The target is bS16, a protein of the small ribosomal subunit, here from Pseudomonadota. The site lies mostly on helices toward the end of its chain, where hydrophobic side chains mix with polar and charged ones.

Target sequence: MVTIRLSRGGAKKRPFYTVVVTDSRNRRDGRYIERLGFFNPIASGKEVRLSLNQERVQYWLNNGAQPSERVVSLMAEARKQQAQ

The binder is a nanobody (VHH), starting from this sequence: QVQLVESGGGLVQPGGSLRLSCAASGFTFSNVWMNWVRQPPGKGLEWVSDIFLNGRLSTYVDSVEGRFTIIRDNDKKMVYLQMTSLKTEDTAVYYCAKDSNEDFFFKFEHEGQGTQVTVSS

The predicted pose of the binder on its target:
């Protein structure tokens, strides 16, 4: 099963997440099929908090990829910011 | 072709309730976010709410949060908007709208004729 999930990077006290497409059977080995963007939960000032490649996200949704609940919440955040 | 048919609007007093329906056809309904938008008299389109593909996450514009509930039924290809505690400022033509199959964002566009909601004493 192809999934869209967060992959944690950054430092111990400075988390940074990459939004990635993975095969669910390989979700802990650091391999991924495609990088779709990033999420910086501690972004401040002019730092970008959330960036998603809208076309590639929809491509994978069209092909049955299952986003994690956290990724769905980030998609909702991006959509609301764009709609307002 | 893509068709979205809204219904369920009407005249209601402030504090009242209505349930809007949207019947969808002509596209893969379960692959896209669905939305409600509205057009108040003399104004442009305003986004109201959206709902994720599986129906388990929804968001709302601040002015309706806590009063409106969006629901989808993927088997029947239906979207609903349950409206409660209606206010005069909710008066508008309401449209359902789908996201593009090419990206996951809302556009201020609509496919159907809409349904009129009028909230007045």
């Amino acid at each position: 099963m192809v999934t869209i999930r967060l992959s944690r990077g950054g430092a111990k006290k400075r988390p940074f997440y990459t939004v990635v497409v993975t095969d669910s059977r390989n979700r802990r080995d650091g391999r991924y099929i495609e990088r779709l963007g990033f999420f910086n939960p501690i972004a401040s000032g002019k730092e970008v908090r959330l960036s998603l490649n809208q076309e590639r996200v929809q491509y994978w949704l069209n092909n049955g990829a299952q986003p994690s609940e956290r990724v769905v919440s980030l998609m909702a955040e991006a959509r609301k910011q764009q709609a307002q | 072709q893509v068709q979205l048919v809204e219904s369920g609007g009407g005249l209601v007093q402030p504090g009242g309730s209505l349930r809007l329906s949207c019947a969808a056809s002509g596209f893969t309904f379960s692959n896209v976010w669905m939305n409600w938008v509205r057009q108040p008299p003399g104004k442009g389109l305003e986004w109201v709410s959206d709902i994720f593909l599986n129906g388990r996450l929804s968001t709302y514009v601040d002015s309706v949060e806590g009063r409106f509930t969006i629901i989808r039924d993927n088997d029947k290809k239906m979207v609903y908007l349950q409206m409660t505690s209606l206010k005069t400022e909710d008066t508008a033509v309401y449209y359902c709208a789908k996201d593009s199959n090419e990206d996951f964002f809302f556009k201020f566009e609509h496919e159907g004729q809409g349904t009129q909601v009028t909230v007045s004493s």

Residues are numbered sequentially along each chain, without an antibody numbering scheme. All structures and outcomes come from computation, and none has been measured at the bench. Each mutant is made from and compared with the parent, meaning the best design so far.

The first mutant combines F52->L and F104->W. The binder's F52, in CDR2, rests on target P67 and V72. F104, in CDR3, lies against target L52, Q54, V57, M75 and R79, and its backbone hydrogen-bonds to Q54 and R79. The pair is predicted to be very harmful. No reliable binding pose emerges. A smaller side chain at 52 or a bulkier one at 104 could spoil the fit, but their effects cannot be separated.

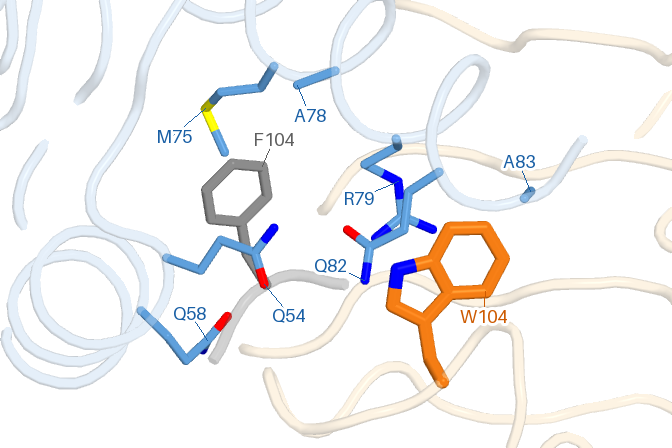
F104->W is overlaid on the parent's pose near target Q54, M75 and R79, with the old side chain gray, the new one orange and target residues blue. These views use one predicted model apiece and draw its polar contacts as dashes; some don't hold up in repeat predictions, and the text doesn't count them.

Next come N101->S and D103->E, both in CDR3. The backbone of N101 hydrogen-bonds to target N62, while D103 leans on target Q54, close to the like charge of E55. This mutant outperforms the parent in silico, and both replacements are carried forward. S101 keeps the backbone bond, and E103 now lies against target E55. The longer side chain may sit more comfortably, though the negative charges remain close and the contacts do not clearly explain the gain.

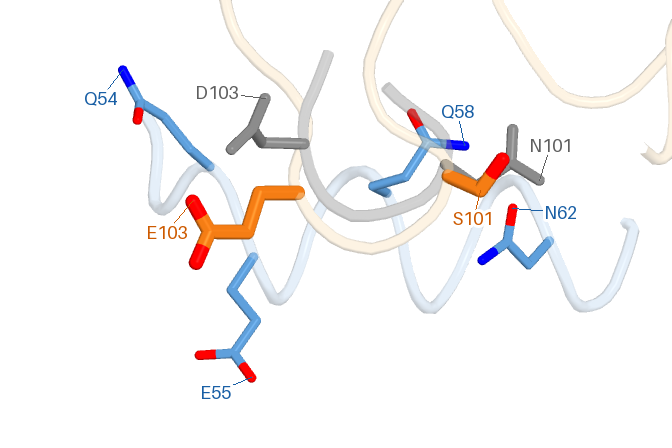
D103->E and N101->S are shown with target Q54, E55, Q58 and N62.

F52->I and F104->V exchange two aromatic rings for branched aliphatic side chains. In the parent, F52 covers target P67 and V72, and F104 nestles among target L52, Q54, V57, Q58, M75 and R79. In silico, the mutant underperforms badly. It cannot be placed on the target with confidence, plausibly because the smaller side chains leave hydrophobic surface uncovered at one or both positions.

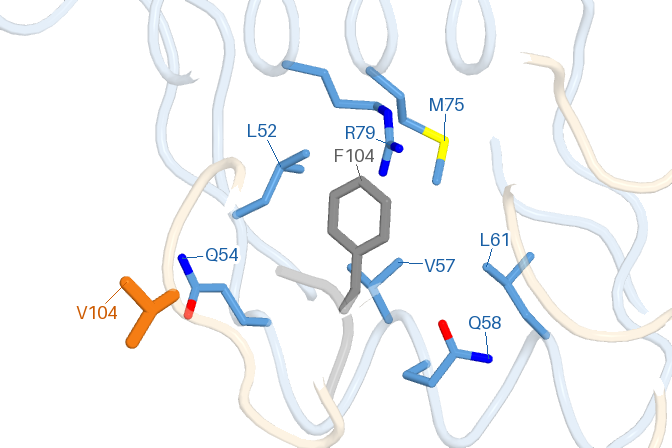
F104->V is superimposed on the parent's pose among target L52, Q54, V57, M75 and R79.

E102->L replaces a CDR3 glutamate that only grazes target E55 and Q58. The prediction is that it does severe harm. No dependable pose remains, which such slight contacts do not explain. Perhaps the loop needs a polar residue at this position to hold its shape.

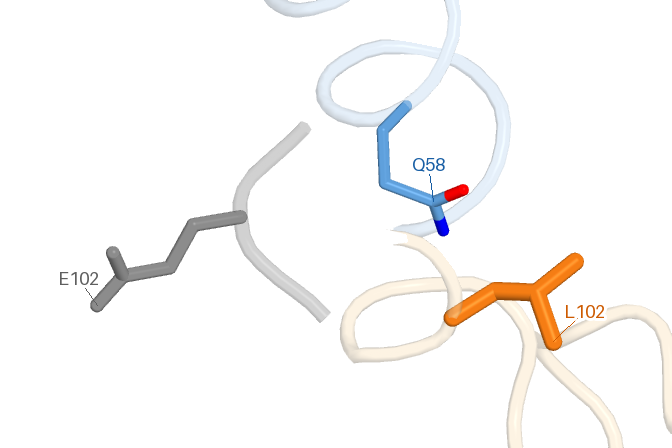
E102->L appears beside target Q58.

In the same loop, S100->D puts an acid in place of a serine that brushes target Q58. The mutant underperforms in silico. D100 finds no lasting partner, the backbone bonds from S101 to target N62 and from F104 to target Q54 disappear, and E103 moves away from target E55. One possible cause is the extra negative charge in a loop already holding D99, E102 and E103.

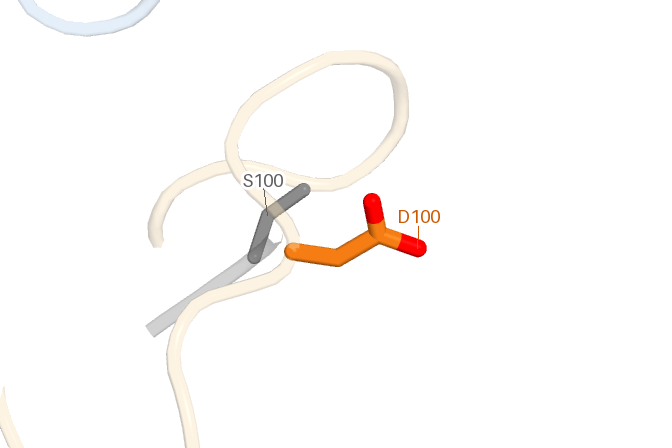
S100->D is shown with no target residue near enough to draw.

Another mutant pairs V32->Y with D50->W. V32, in CDR1, scarcely reaches target Q58, whereas D50 forms a salt bridge with target R79. Together the replacements are predicted to be highly harmful. The complex has no trustworthy pose. Tryptophan cannot balance an arginine's charge and needs much more room than aspartate, but this mutant alone cannot assign the blame.

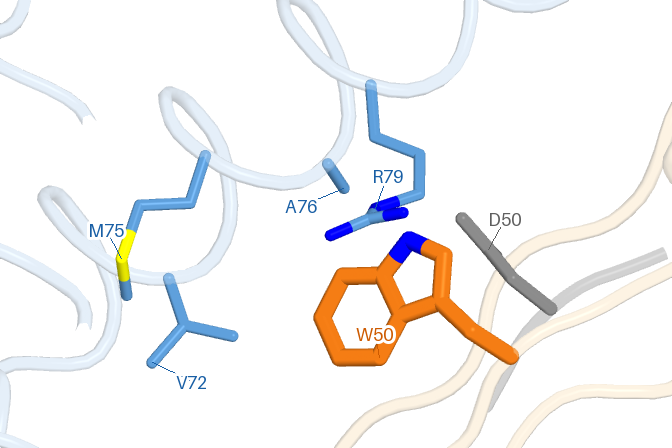
D50->W is drawn with target V72, M75, A76 and R79.

S101->N restores the starting residue at a position whose backbone bonds to target N62. The replacement is predicted to be harmless, with no gain either, so the parent keeps serine. N101 makes the same bond, as expected of a main-chain interaction. Since the two residues perform alike, the earlier improvement most likely comes from D103->E.

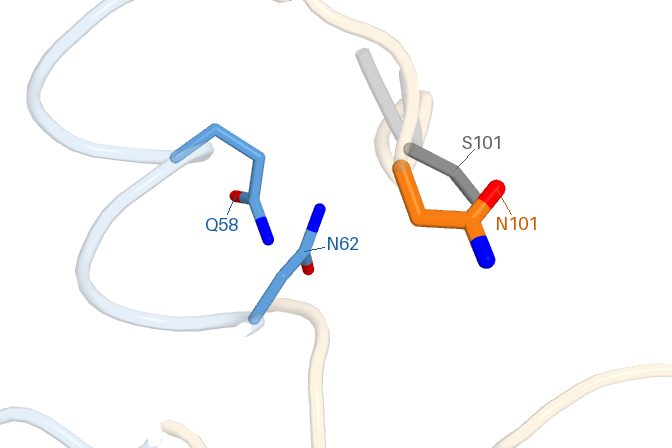
S101->N is seen next to target Q58 and N62.

With S100->K, the serine at the fringe of target Q58 becomes a long, positive residue. The mutant is about level with the parent in silico and is not kept. K100 has no stable target contact, and the same neighboring interactions vanish as with aspartate. Those losses alone therefore cannot explain the cost of S100->D, which makes charge the likelier cause.

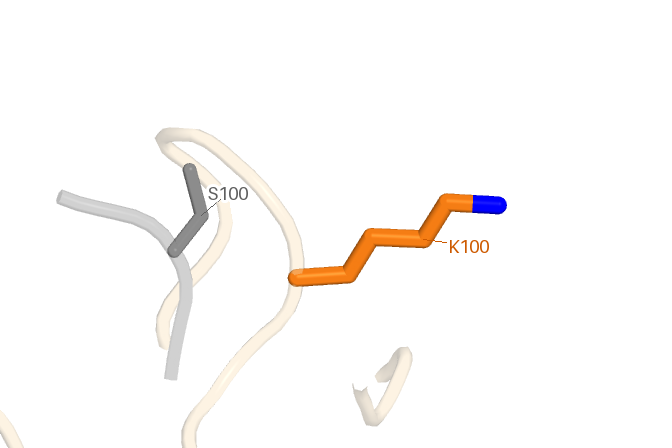
S100->K is pictured without target residues, none being close enough.

E102->H again alters the glutamate that skims target E55 and Q58. The predicted effect is neutral, and the parent stands. H102 makes only glancing contact with target Q54, E55 and Q58. The negative charge thus seems dispensable, and histidine may be tolerated where leucine is not because it remains polar.

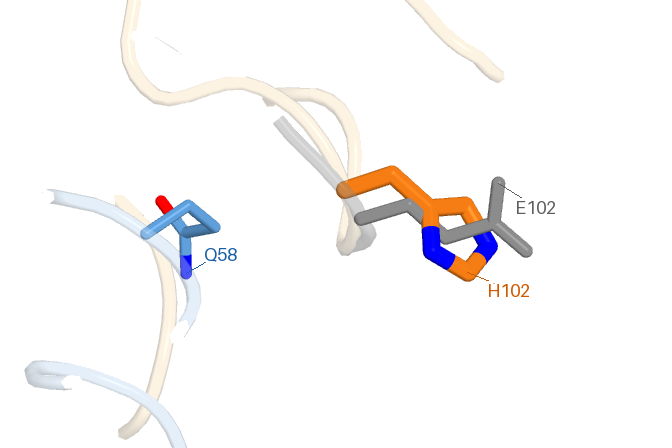
E102->H is displayed alongside target Q58.

In CDR1, N31->R changes a residue that lies against target N62 and hydrogen-bonds through its backbone to target Q58. Computation rates it harmless but no better, and it is not carried forward. R31 still rests on N62 and trades the Q58 bond for one to the backbone of N62, probably an even exchange.

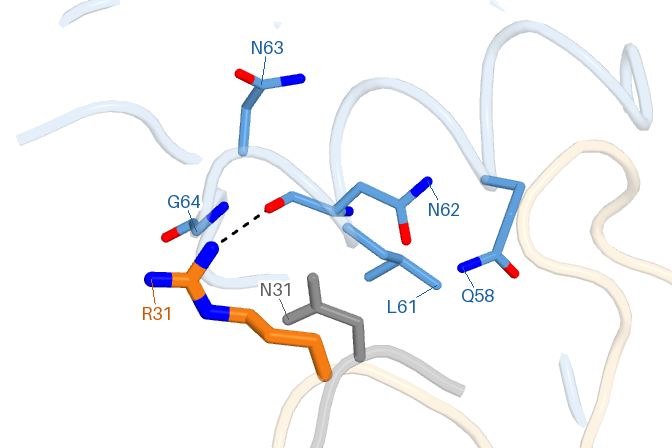
N31->R is shown near target Q58, L61 and N62.

F105->T removes a CDR3 ring that sits against target Q54. This mutant underperforms the parent by a wide margin in silico. It yields no convincing pose. Small, polar threonine presumably cannot supply the broad surface with which phenylalanine meets the target or supports its own loop.

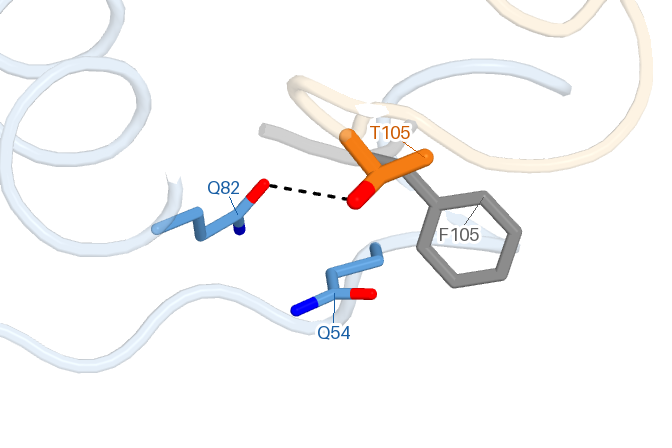
F105->T appears with target Q54 and Q82.

D50->E comes together with L57->H. The binder's D50 pairs with the charge of target R79, and its L57 touches target V72 and S73. The combination is predicted to be strongly harmful. Its pose is too uncertain to read. Glutamate keeps the charge but may be too long for the salt bridge, while histidine brings polarity to a partly hydrophobic patch. Either could be responsible.

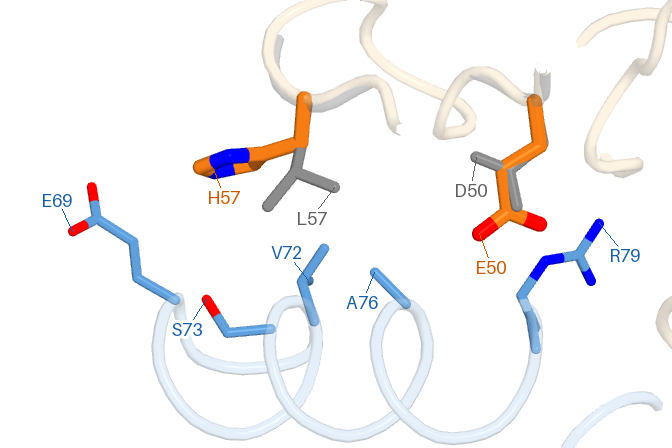
L57->H and D50->E are laid onto the parent's pose near target V72, S73, A76 and R79.

V32->Y is now made alone, at the valine that hardly meets target Q58. It greatly outperforms the parent in silico and becomes the new parent. Y32 presses against Q58, suggesting that the larger ring fills a space valine cannot span. The gain comes even though S101 loses its bond to target N62 and F104 loses its packing against target Q54 and V57. This also points to D50->W as the damaging half of the earlier pair.

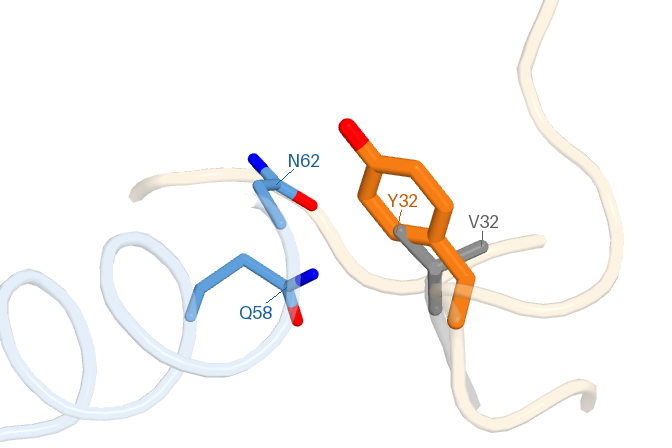
V32->Y is drawn beside target Q58 and N62.

The next mutant carries N31->D and E102->S. N31 contacts target N62 and bonds through its backbone to Q58, while E102 lightly touches target E55. In silico it underperforms the parent. D31 and S102 preserve those contacts, although the binder's W33 slips off target V72. The contacts do not reveal which replacement is at fault.

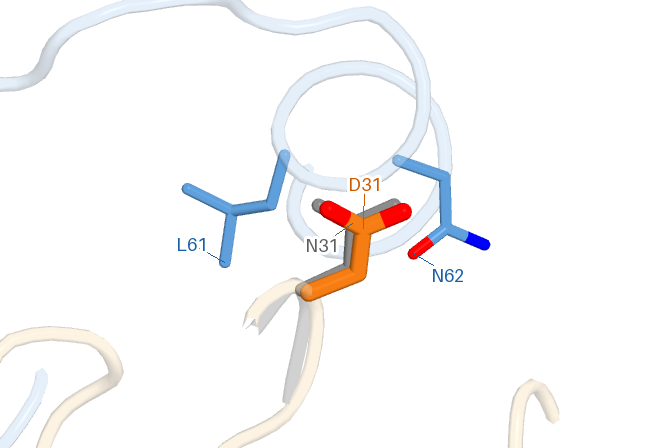
N31->D is shown with target L61 and N62.

N31->D by itself changes the same asparagine, beside target Q58 and N62, and leaves E102 in place. It too is predicted to be harmful. D31 retains the backbone bond to Q58 but no longer rests on N62, while F104 gains contact with target L52, Q54 and M75. Aspartate is thus enough to cause a decline. Because asparagine and arginine are both tolerated, negative charge is a plausible reason.

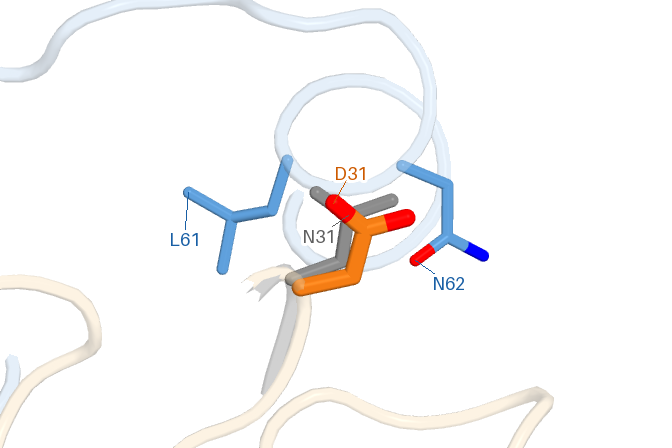
The single replacement N31->D is seen by target L61 and N62.

L57->F is joined by F105->R. In the parent, L57 touches target V72, and F105 now lies against target Q82. The mutant underperforms heavily in silico. F57 spreads across target V72, S73 and A76, but R105 only skims target Q54 and Q82, and the binder's D62 loses its salt bridge to target K80. Losing the ring at 105 is a reasonable suspect given F105->T, though L57->F is never tested alone.

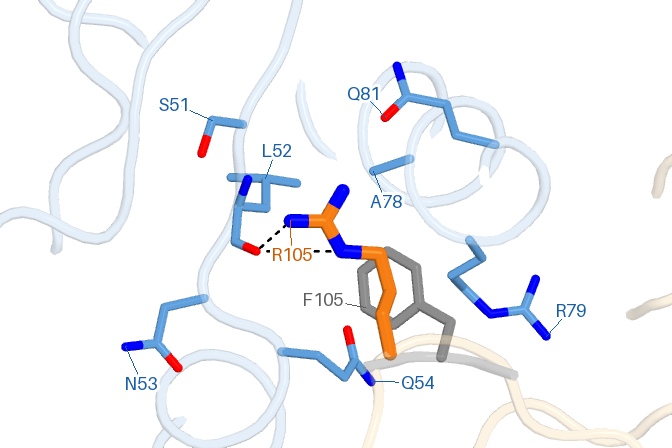
F105->R is pictured near target L52, Q54, R79 and Q81.

The best design overall carries V32->Y, N101->S and D103->E. It far outperforms the starting design in silico, and its interface is predicted with moderate confidence.

Final sequence: QVQLVESGGGLVQPGGSLRLSCAASGFTFSNYWMNWVRQPPGKGLEWVSDIFLNGRLSTYVDSVEGRFTIIRDNDKKMVYLQMTSLKTEDTAVYYCAKDSSEEFFFKFEHEGQGTQVTVSS

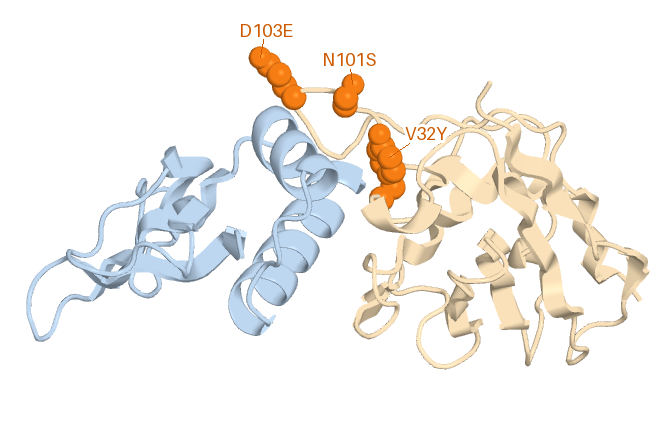
The final complex is shown with the target pale blue, the binder pale orange and the side chains that differ from the start as orange spheres.

For this target, the predictions favor a binder that answers its basic residues. Binder D50 and D99 form salt bridges with target R79, N35 adds a hydrogen bond, and binder D62 and the backbone of Y60 engage target K80. Large hydrophobic side chains surround them: W33 on target V72, M75, A76 and R79, F52 on target P67 and V72, L53 on target L61, L57 on target V72, and W47 and F108 on target A83. Many of these positions are never varied, so their roles rest on modelled contacts alone.

The clearest predicted preferences in the binder are tyrosine at 32 to reach target Q58, phenylalanine at 105 near target Q82, and glutamate over aspartate at 103. Position 101 accepts serine or asparagine. The predictions argue against aspartate at 31 or 100, leucine at 102 and tryptophan at 50. They also favor leaving binder D50, F52, L57 and F104 as they are, although that evidence comes from paired replacements, and F104 is not among the final model's steady contacts.